Point mutations in a nanobody designed against ribosomal protein bS6

The target was small ribosomal subunit protein bS6 from Campylobacterota.

Target sequence: MNHYETLFVVKATLTDEERNSHIAKIKDIVEKNGGEIVATDEMGIRKLAYSVEKQSRGYYVVIYFKGQGELVGELERNIKFNEQIIKFLTLKYSNKKELAHFEKLVSNLTSTVAPTPAPVEKSEEVTASVEA

Starting nanobody, numbered sequentially along the chain: QVQLQESGGGLVQPGGSLRLSCAASGSSISDYWLGWYRQPPGKQREWVATIDDDGVTFYADSVKGRFAISRDNAKNTVYLQMNDLKPEDTAVYYCNAFDEYVDSWGQGTQVTVSS

A model of the two together, with the target as the first chain:
Amino acid sequence: MNHYETLFVVKATLTDEERNSHIAKIKDIVEKNGGEIVATDEMGIRKLAYSVEKQSRGYYVVIYFKGQGELVGELERNIKFNEQIIKFLTLKYSNKKELAHFEKLVSNLTSTVAPTPAPVEKSEEVTASVEA
Amino acid sequence: QVQLQESGGGLVQPGGSLRLSCAASGSSISDYWLGWYRQPPGKQREWVATIDDDGVTFYADSVKGRFAISRDNAKNTVYLQMNDLKPEDTAVYYCNAFDEYVDSWGQGTQVTVSS
Repeated sequence: MNHYETLFVVKATLTDEERNSHIAKIKDIVEKNGGEIVATDEMGIRKLAYSVEKQSRGYYVVIYFKGQGELVGELERNIKFNEQIIKFLTLKYSNKKELAHFEKLVSNLTSTVAPTPAPVEKSEEVTASVEA
Repeated sequence: QVQLQESGGGLVQPGGSLRLSCAASGSSISDYWLGWYRQPPGKQREWVATIDDDGVTFYADSVKGRFAISRDNAKNTVYLQMNDLKPEDTAVYYCNAFDEYVDSWGQGTQVTVSS
């Protein structure tokens, strides 16, 4: 089992329904090819890192997943066929240091700790659950 | 570096309204894209709204038509007007300022929608 992240950027001009449909298709490809999505970061509308004219935006999504190497080839092929995805990049997390970083990223995305850790004496029952 | 401070959270009944404010300091927000995100209890942080440096706005489906993001560059402040609040809007709300080089977050403000 390999650990991957794939960033993909959906055109900002899509309706929310269209965008969500494309995101769901990409996630489904991972799962249909034996992968496990362990976290998703929908970062929302953001600037593209490289723009010749400064005006460049897209809807950024990062998926963190586990799977076999063959999965990535099929995933990226499907992304390339999708005209509404304007950019993608897949990273593999291989060595011990990288895998620790992967687990930290996933943990931060799935964490329920907010606000900042304050001493909460009565948290049993209420405090952590309300994120209050 | 830009520092962000949210305020305006609180307890509100379903159907009610709140306005969140996010005051920036350390630099001007004029060239930044600004966003609001939220983390509901037991869930991942999710995107809510973005306003770009030209004032163009974008919204998540779940808040479209009920929430309005705005910016006041003269006051170095971004706002989130939240109307018709629902229990599922309960979360810690975070302000975000970003560009190609900066991705800064506030500490969050709690919004609780409950009777």

All structures and outcomes described here were computed, and none rested on a binding measurement.

Round 1 tested W33->F in the binder's CDR1 loop. The starting design had no reliably predicted placement on the target, so no contacts could be assigned to W33. The modelled interaction stayed about the same. The smaller aromatic ring left the placement just as uncertain, and the mutation was not kept.

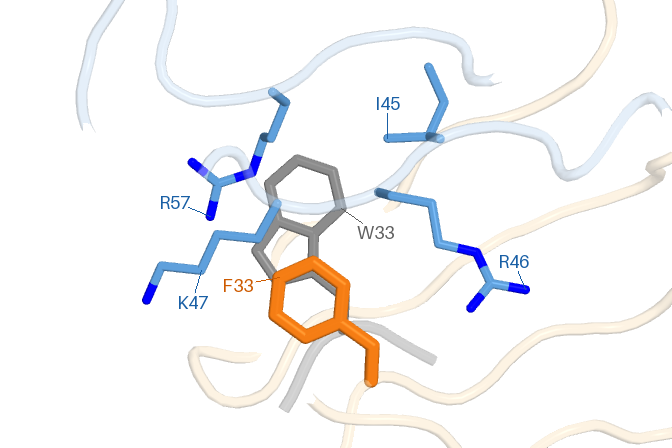
W33->F with target I45, R46, K47 and R57, showing the old side chain in gray, the new one in orange and target residues in blue. Throughout, dashed lines are the polar contacts of just the one model drawn; the discussion ignores those that don't recur across predictions.

Round 2 introduced D31->W into the starting design, at another CDR1 position with no known partners. The modelled interaction became weaker. A small acidic side chain had given way to a bulky aromatic one, but without a dependable pose the loss could not be traced to any contact. D31 was retained.

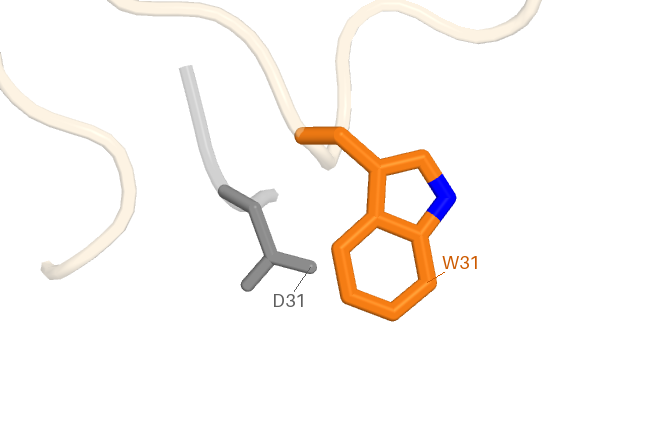
D31->W, with no target residue near enough to be drawn.

Round 3 made F58->L in CDR2, where the contacts of the phenylalanine were likewise undefined. This weakened the modelled interaction. The leucine variant did not settle on the target either, leaving no structural explanation, and the starting sequence remained the best design so far.

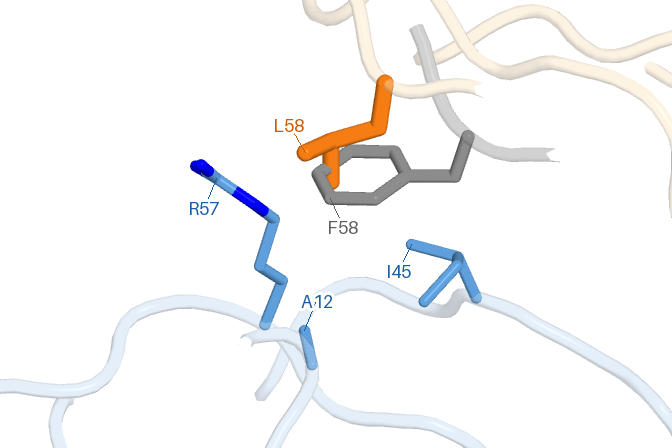
F58->L with target A12, I45 and R57.

Round 4 combined F58->W + F98->Q, replacing phenylalanines in CDR2 and CDR3 that had no assignable contacts. The modelled interaction grew stronger, and the double mutant became the best design so far. A credible pose emerged, in which binder W58 lay against target I45 and R57, while binder Q98 rested on target R46 and hydrogen-bonded to the backbone of K47. The broader ring and the new amide could each have helped to locate the binder, but this round did not separate their effects.

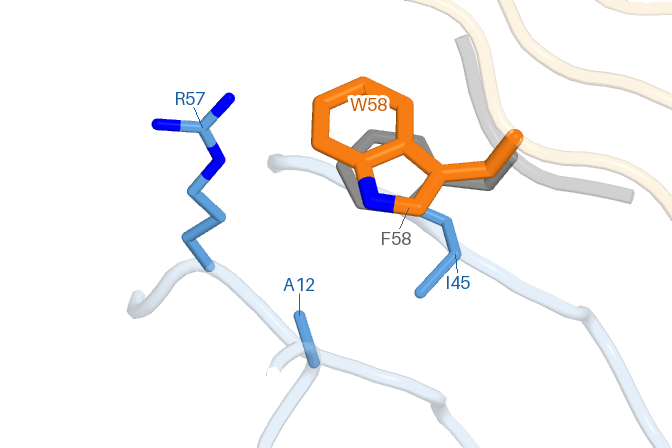
F58->W with target A12, I45 and R57.

Round 5 applied W33->F to the double mutant, where W33 touched target R46, K47 and R57. The result was a stronger modelled interaction, and the mutation was carried forward. F33 kept the same partners, but the pose shifted and binder Q98 gained packing against target K47. Arginine and lysine have long hydrocarbon stems that can support a ring, and the smaller ring probably fitted better among them. The same mutation had made no real difference in round 1, so its value depended on the rest of the binder.

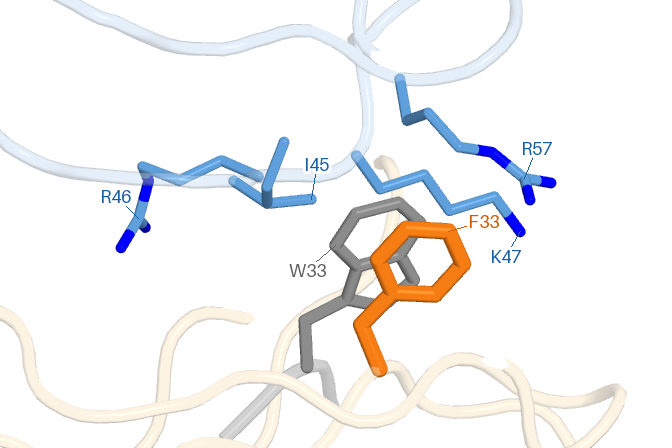
W33->F in the double mutant, with target I45, R46, K47 and R57.

Round 6 tested W58->T. The tryptophan had contacted target A12, I45 and R57 and formed a hydrogen bond to the A12 backbone. The modelled interaction became much weaker, and the mutation was discarded. T58 reached only target I45. As the pose moved, binder R45 gained a salt bridge to target D41 and binder D52 came against target R57, but these apparently could not make up for the lost aromatic surface.

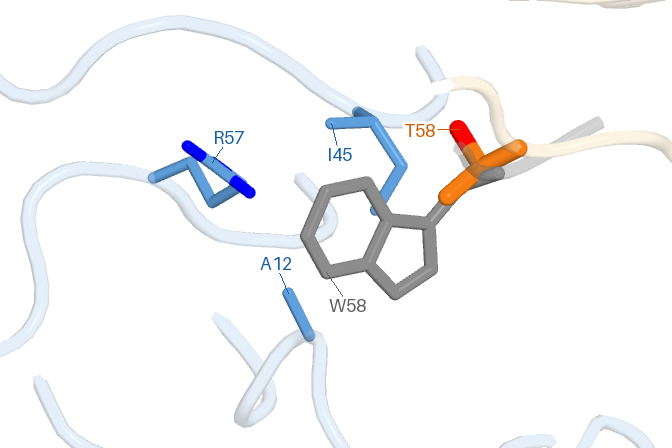
W58->T with target A12, I45 and R57.

In round 7, W58->Y replaced the same tryptophan, which sat against target A12, I45 and R57. The modelled interaction strengthened, making this the best design so far. Y58 gave up target A12, stayed against I45 and hydrogen-bonded to R57, while binder D53 gained a salt bridge to target K47. Tyrosine probably suited the site because it offered a ring to the nonpolar isoleucine and a hydroxyl to the arginine. The bond to the A12 backbone was evidently dispensable.

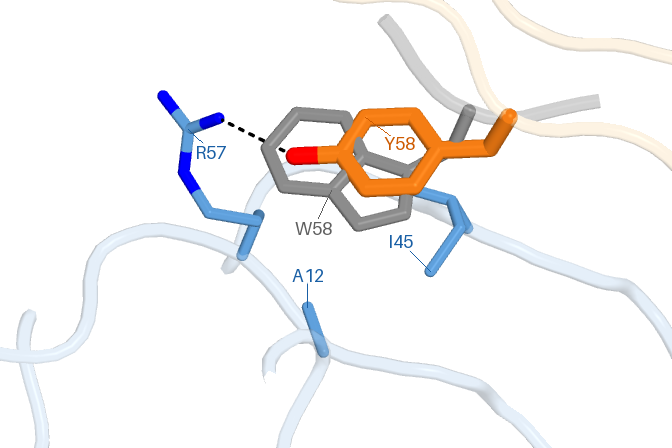
W58->Y with target A12, I45 and R57.

Round 8 made Y58->N, exchanging the side chain that lay on target I45 and bonded to R57. A far weaker modelled interaction followed, and Y58 was kept. The variant could no longer be placed reliably. Asparagine can form hydrogen bonds, but it presumably lacked the reach and nonpolar surface needed to engage those target residues together.

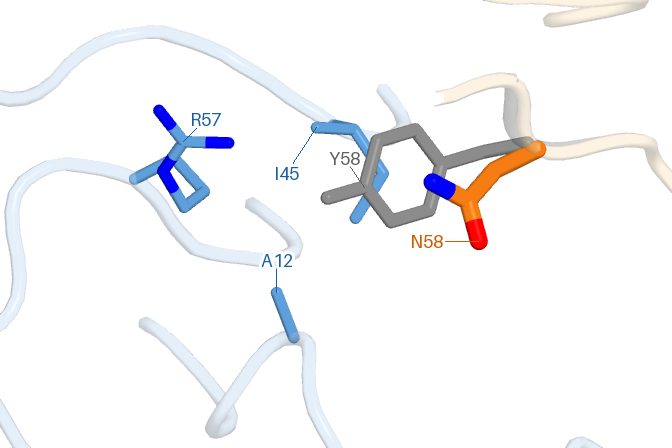
Y58->N laid onto the earlier design's pose, with target A12, I45 and R57.

Round 9 restored a starting residue with Q98->F. The glutamine had packed against target R46 and K47 and hydrogen-bonded to the K47 backbone. The modelled interaction weakened sharply, so Q98 stayed. No trustworthy pose remained, plausibly because a phenylalanine side chain cannot make that hydrogen bond. This reversion isolated one of the round 4 mutations and showed that Q98 mattered in its own right, at least alongside F33 and Y58.

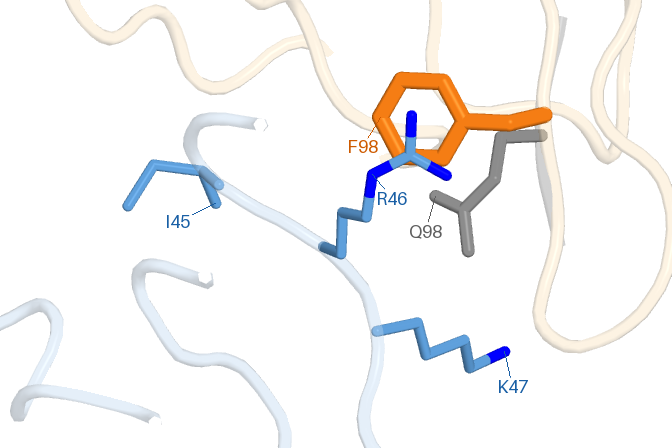
Q98->F with target I45, R46 and K47.

Round 10 tested the reversion F33->W, at the ring that met target R46, K47 and R57. It left the modelled interaction much weaker and was not adopted. Tryptophan touched the same residues, yet target K47 lost both its salt bridge with binder D53 and its packing with binder Q98. In agreement with round 5, the larger ring seemed to do its harm by disturbing neighbouring contacts.

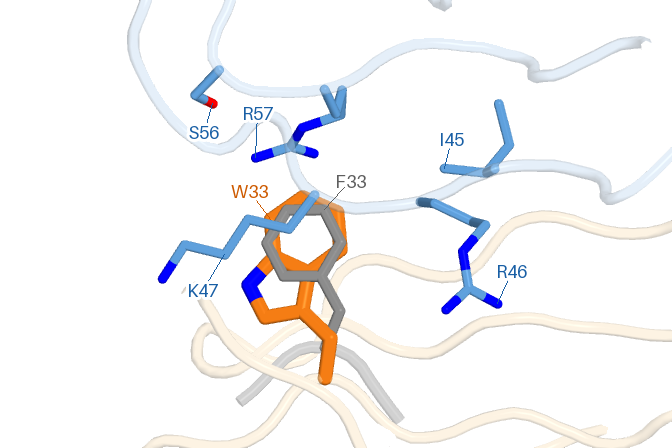
F33->W with target I45, R46, K47, S56 and R57.

Round 11 introduced T57->P in CDR2, where the binder's threonine had no persistent contact with the target. The modelled interaction was essentially unchanged. Proline found no lasting partner either, and although binder R45 and W105 came to rest on target P115, this brought no clear benefit. The position appeared to tolerate a more constrained backbone, but the mutation was not carried forward.

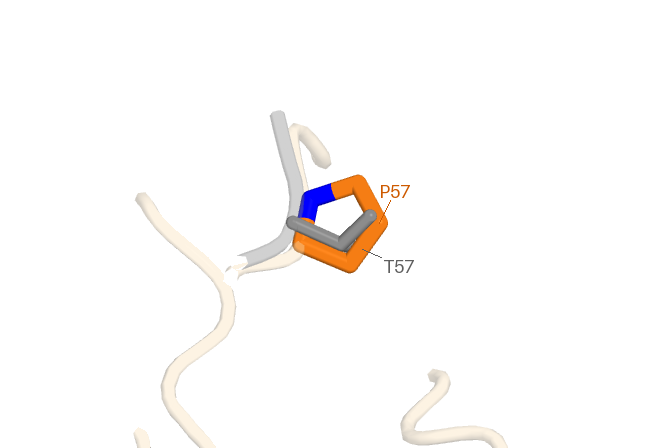
T57->P, with no target residue near enough to be drawn.

Round 12 made D103->N in CDR3, at an aspartate that formed a salt bridge with target R46. The modelled interaction was far weaker, and D103 was retained. N103 still hydrogen-bonded to target R46, but the pose shifted. Binder T50 lost its hydrogen bond to the backbone of target I45, and binder Q98 lost both its backbone bond and its packing with target K47. Because asparagine and aspartate are nearly the same size, the negative charge was probably what had held this region in register.

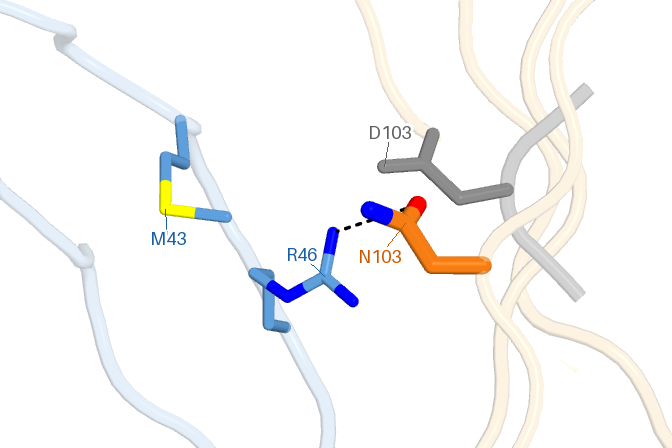
D103->N with target M43 and R46.

Round 13 paired T50->R + Y58->W in CDR2. T50 had touched target I45 and bonded to its backbone, while Y58 had engaged target I45 and R57. Together the mutations greatly weakened the modelled interaction, and neither was kept. The binder no longer had a well-defined position. Tryptophan at 58 had supported a pose before round 7, which cast suspicion on the arginine, a long, positive side chain introduced near an already basic patch. T50->R was not tested alone, however.

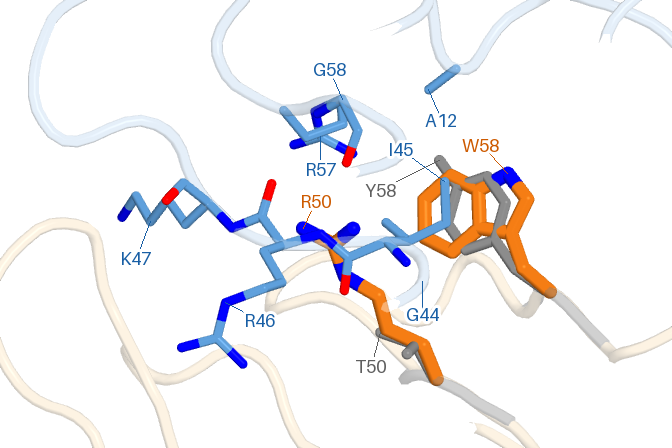
T50->R + Y58->W laid onto the earlier design's pose, with target residues including I45, R46, K47 and R57.

Round 14 tested Y101->F at a CDR3 residue that did not consistently touch the target. There was little change in the modelled interaction, and the best design so far kept Y101. F101 also lacked a regular partner, suggesting that the hydroxyl had contributed little. Binder R45 and W105 gained contact with target P115, as in round 11, again without evident advantage.

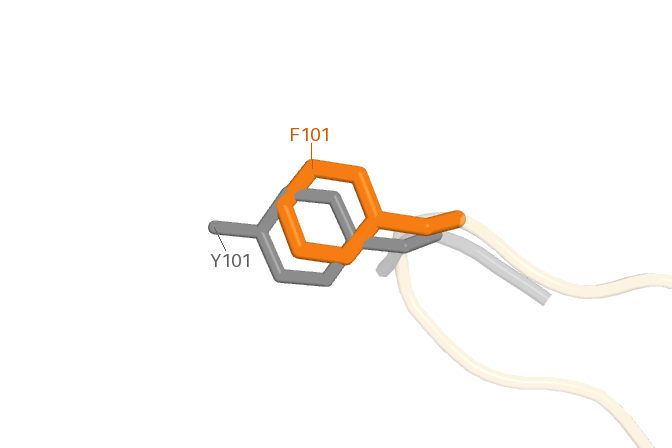
Y101->F, with no target residue near enough to be drawn.

Round 15 made Y58->G at the tyrosine that contacted target I45 and R57. The modelled interaction weakened by a wide margin, and the mutation was dropped. Glycine made no sustained contact with the target. Loss of the ring and hydroxyl was the simplest explanation, though added backbone flexibility may have contributed.

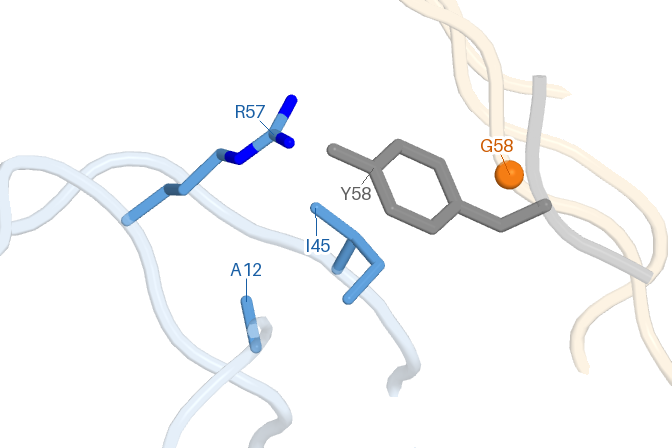
Y58->G with target A12, I45 and R57.

Round 16 introduced F33->K where the phenylalanine lay among target R46, K47 and R57. The modelled interaction became much weaker, and F33 was kept. No reliable pose was found for the variant. Lysine removed the flat packing surface and probably added repulsion from these positively charged target residues.

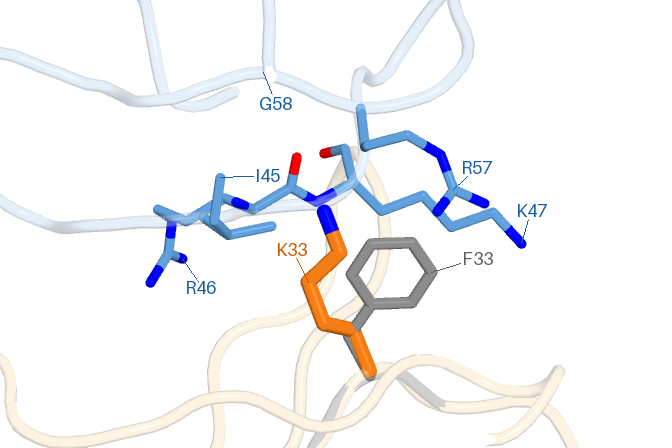
F33->K laid onto the earlier design's pose, with target residues including R46, K47 and R57.

The best design overall came from round 7 and carried W33->F + F58->Y + F98->Q relative to the start. Its modelled interaction was far stronger than that of the starting nanobody, although the interface was predicted with only moderate confidence.

Final sequence: QVQLQESGGGLVQPGGSLRLSCAASGSSISDYFLGWYRQPPGKQREWVATIDDDGVTYYADSVKGRFAISRDNAKNTVYLQMNDLKPEDTAVYYCNAQDEYVDSWGQGTQVTVSS

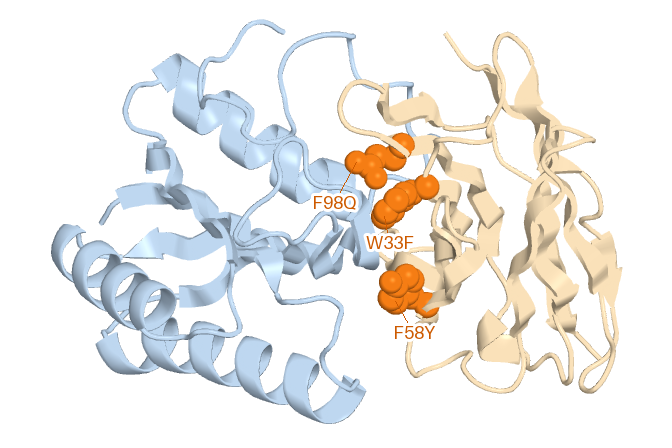
The whole final complex, with the target in pale blue, the binder in pale orange and side chains that differ from the start as orange spheres.

In this model, the binder's loops gathered around target I45, R46, K47 and R57, a strand surface combining positive charge, nonpolar side-chain area and accessible backbone. Binder D52 formed a salt bridge with target R57, as binder D53 and E100 did with target K47. The framework widened the interface: binder W47 lay over target M43, G44, I45 and Y59, and binder R45, D61 and K64 paired with target D41, R19 and D16, respectively. None of these binder residues was mutated, so their importance remained untested.

Against this target, the predictions favored a compact aromatic ring at binder position 33, a tyrosine at 58 to span target I45 and R57, a glutamine at 98 to reach the backbone of target K47, and a negative charge at 103 opposite target R46. Less directly, they supported a small hydrogen-bonding residue at 50, while the substitutions at binder positions 57 and 101 made little difference. They disfavored tryptophan or lysine at 33, small or nonaromatic residues at 58, phenylalanine at 98, a neutral amide at 103 and, probably, any added positive charge facing the target's basic patch.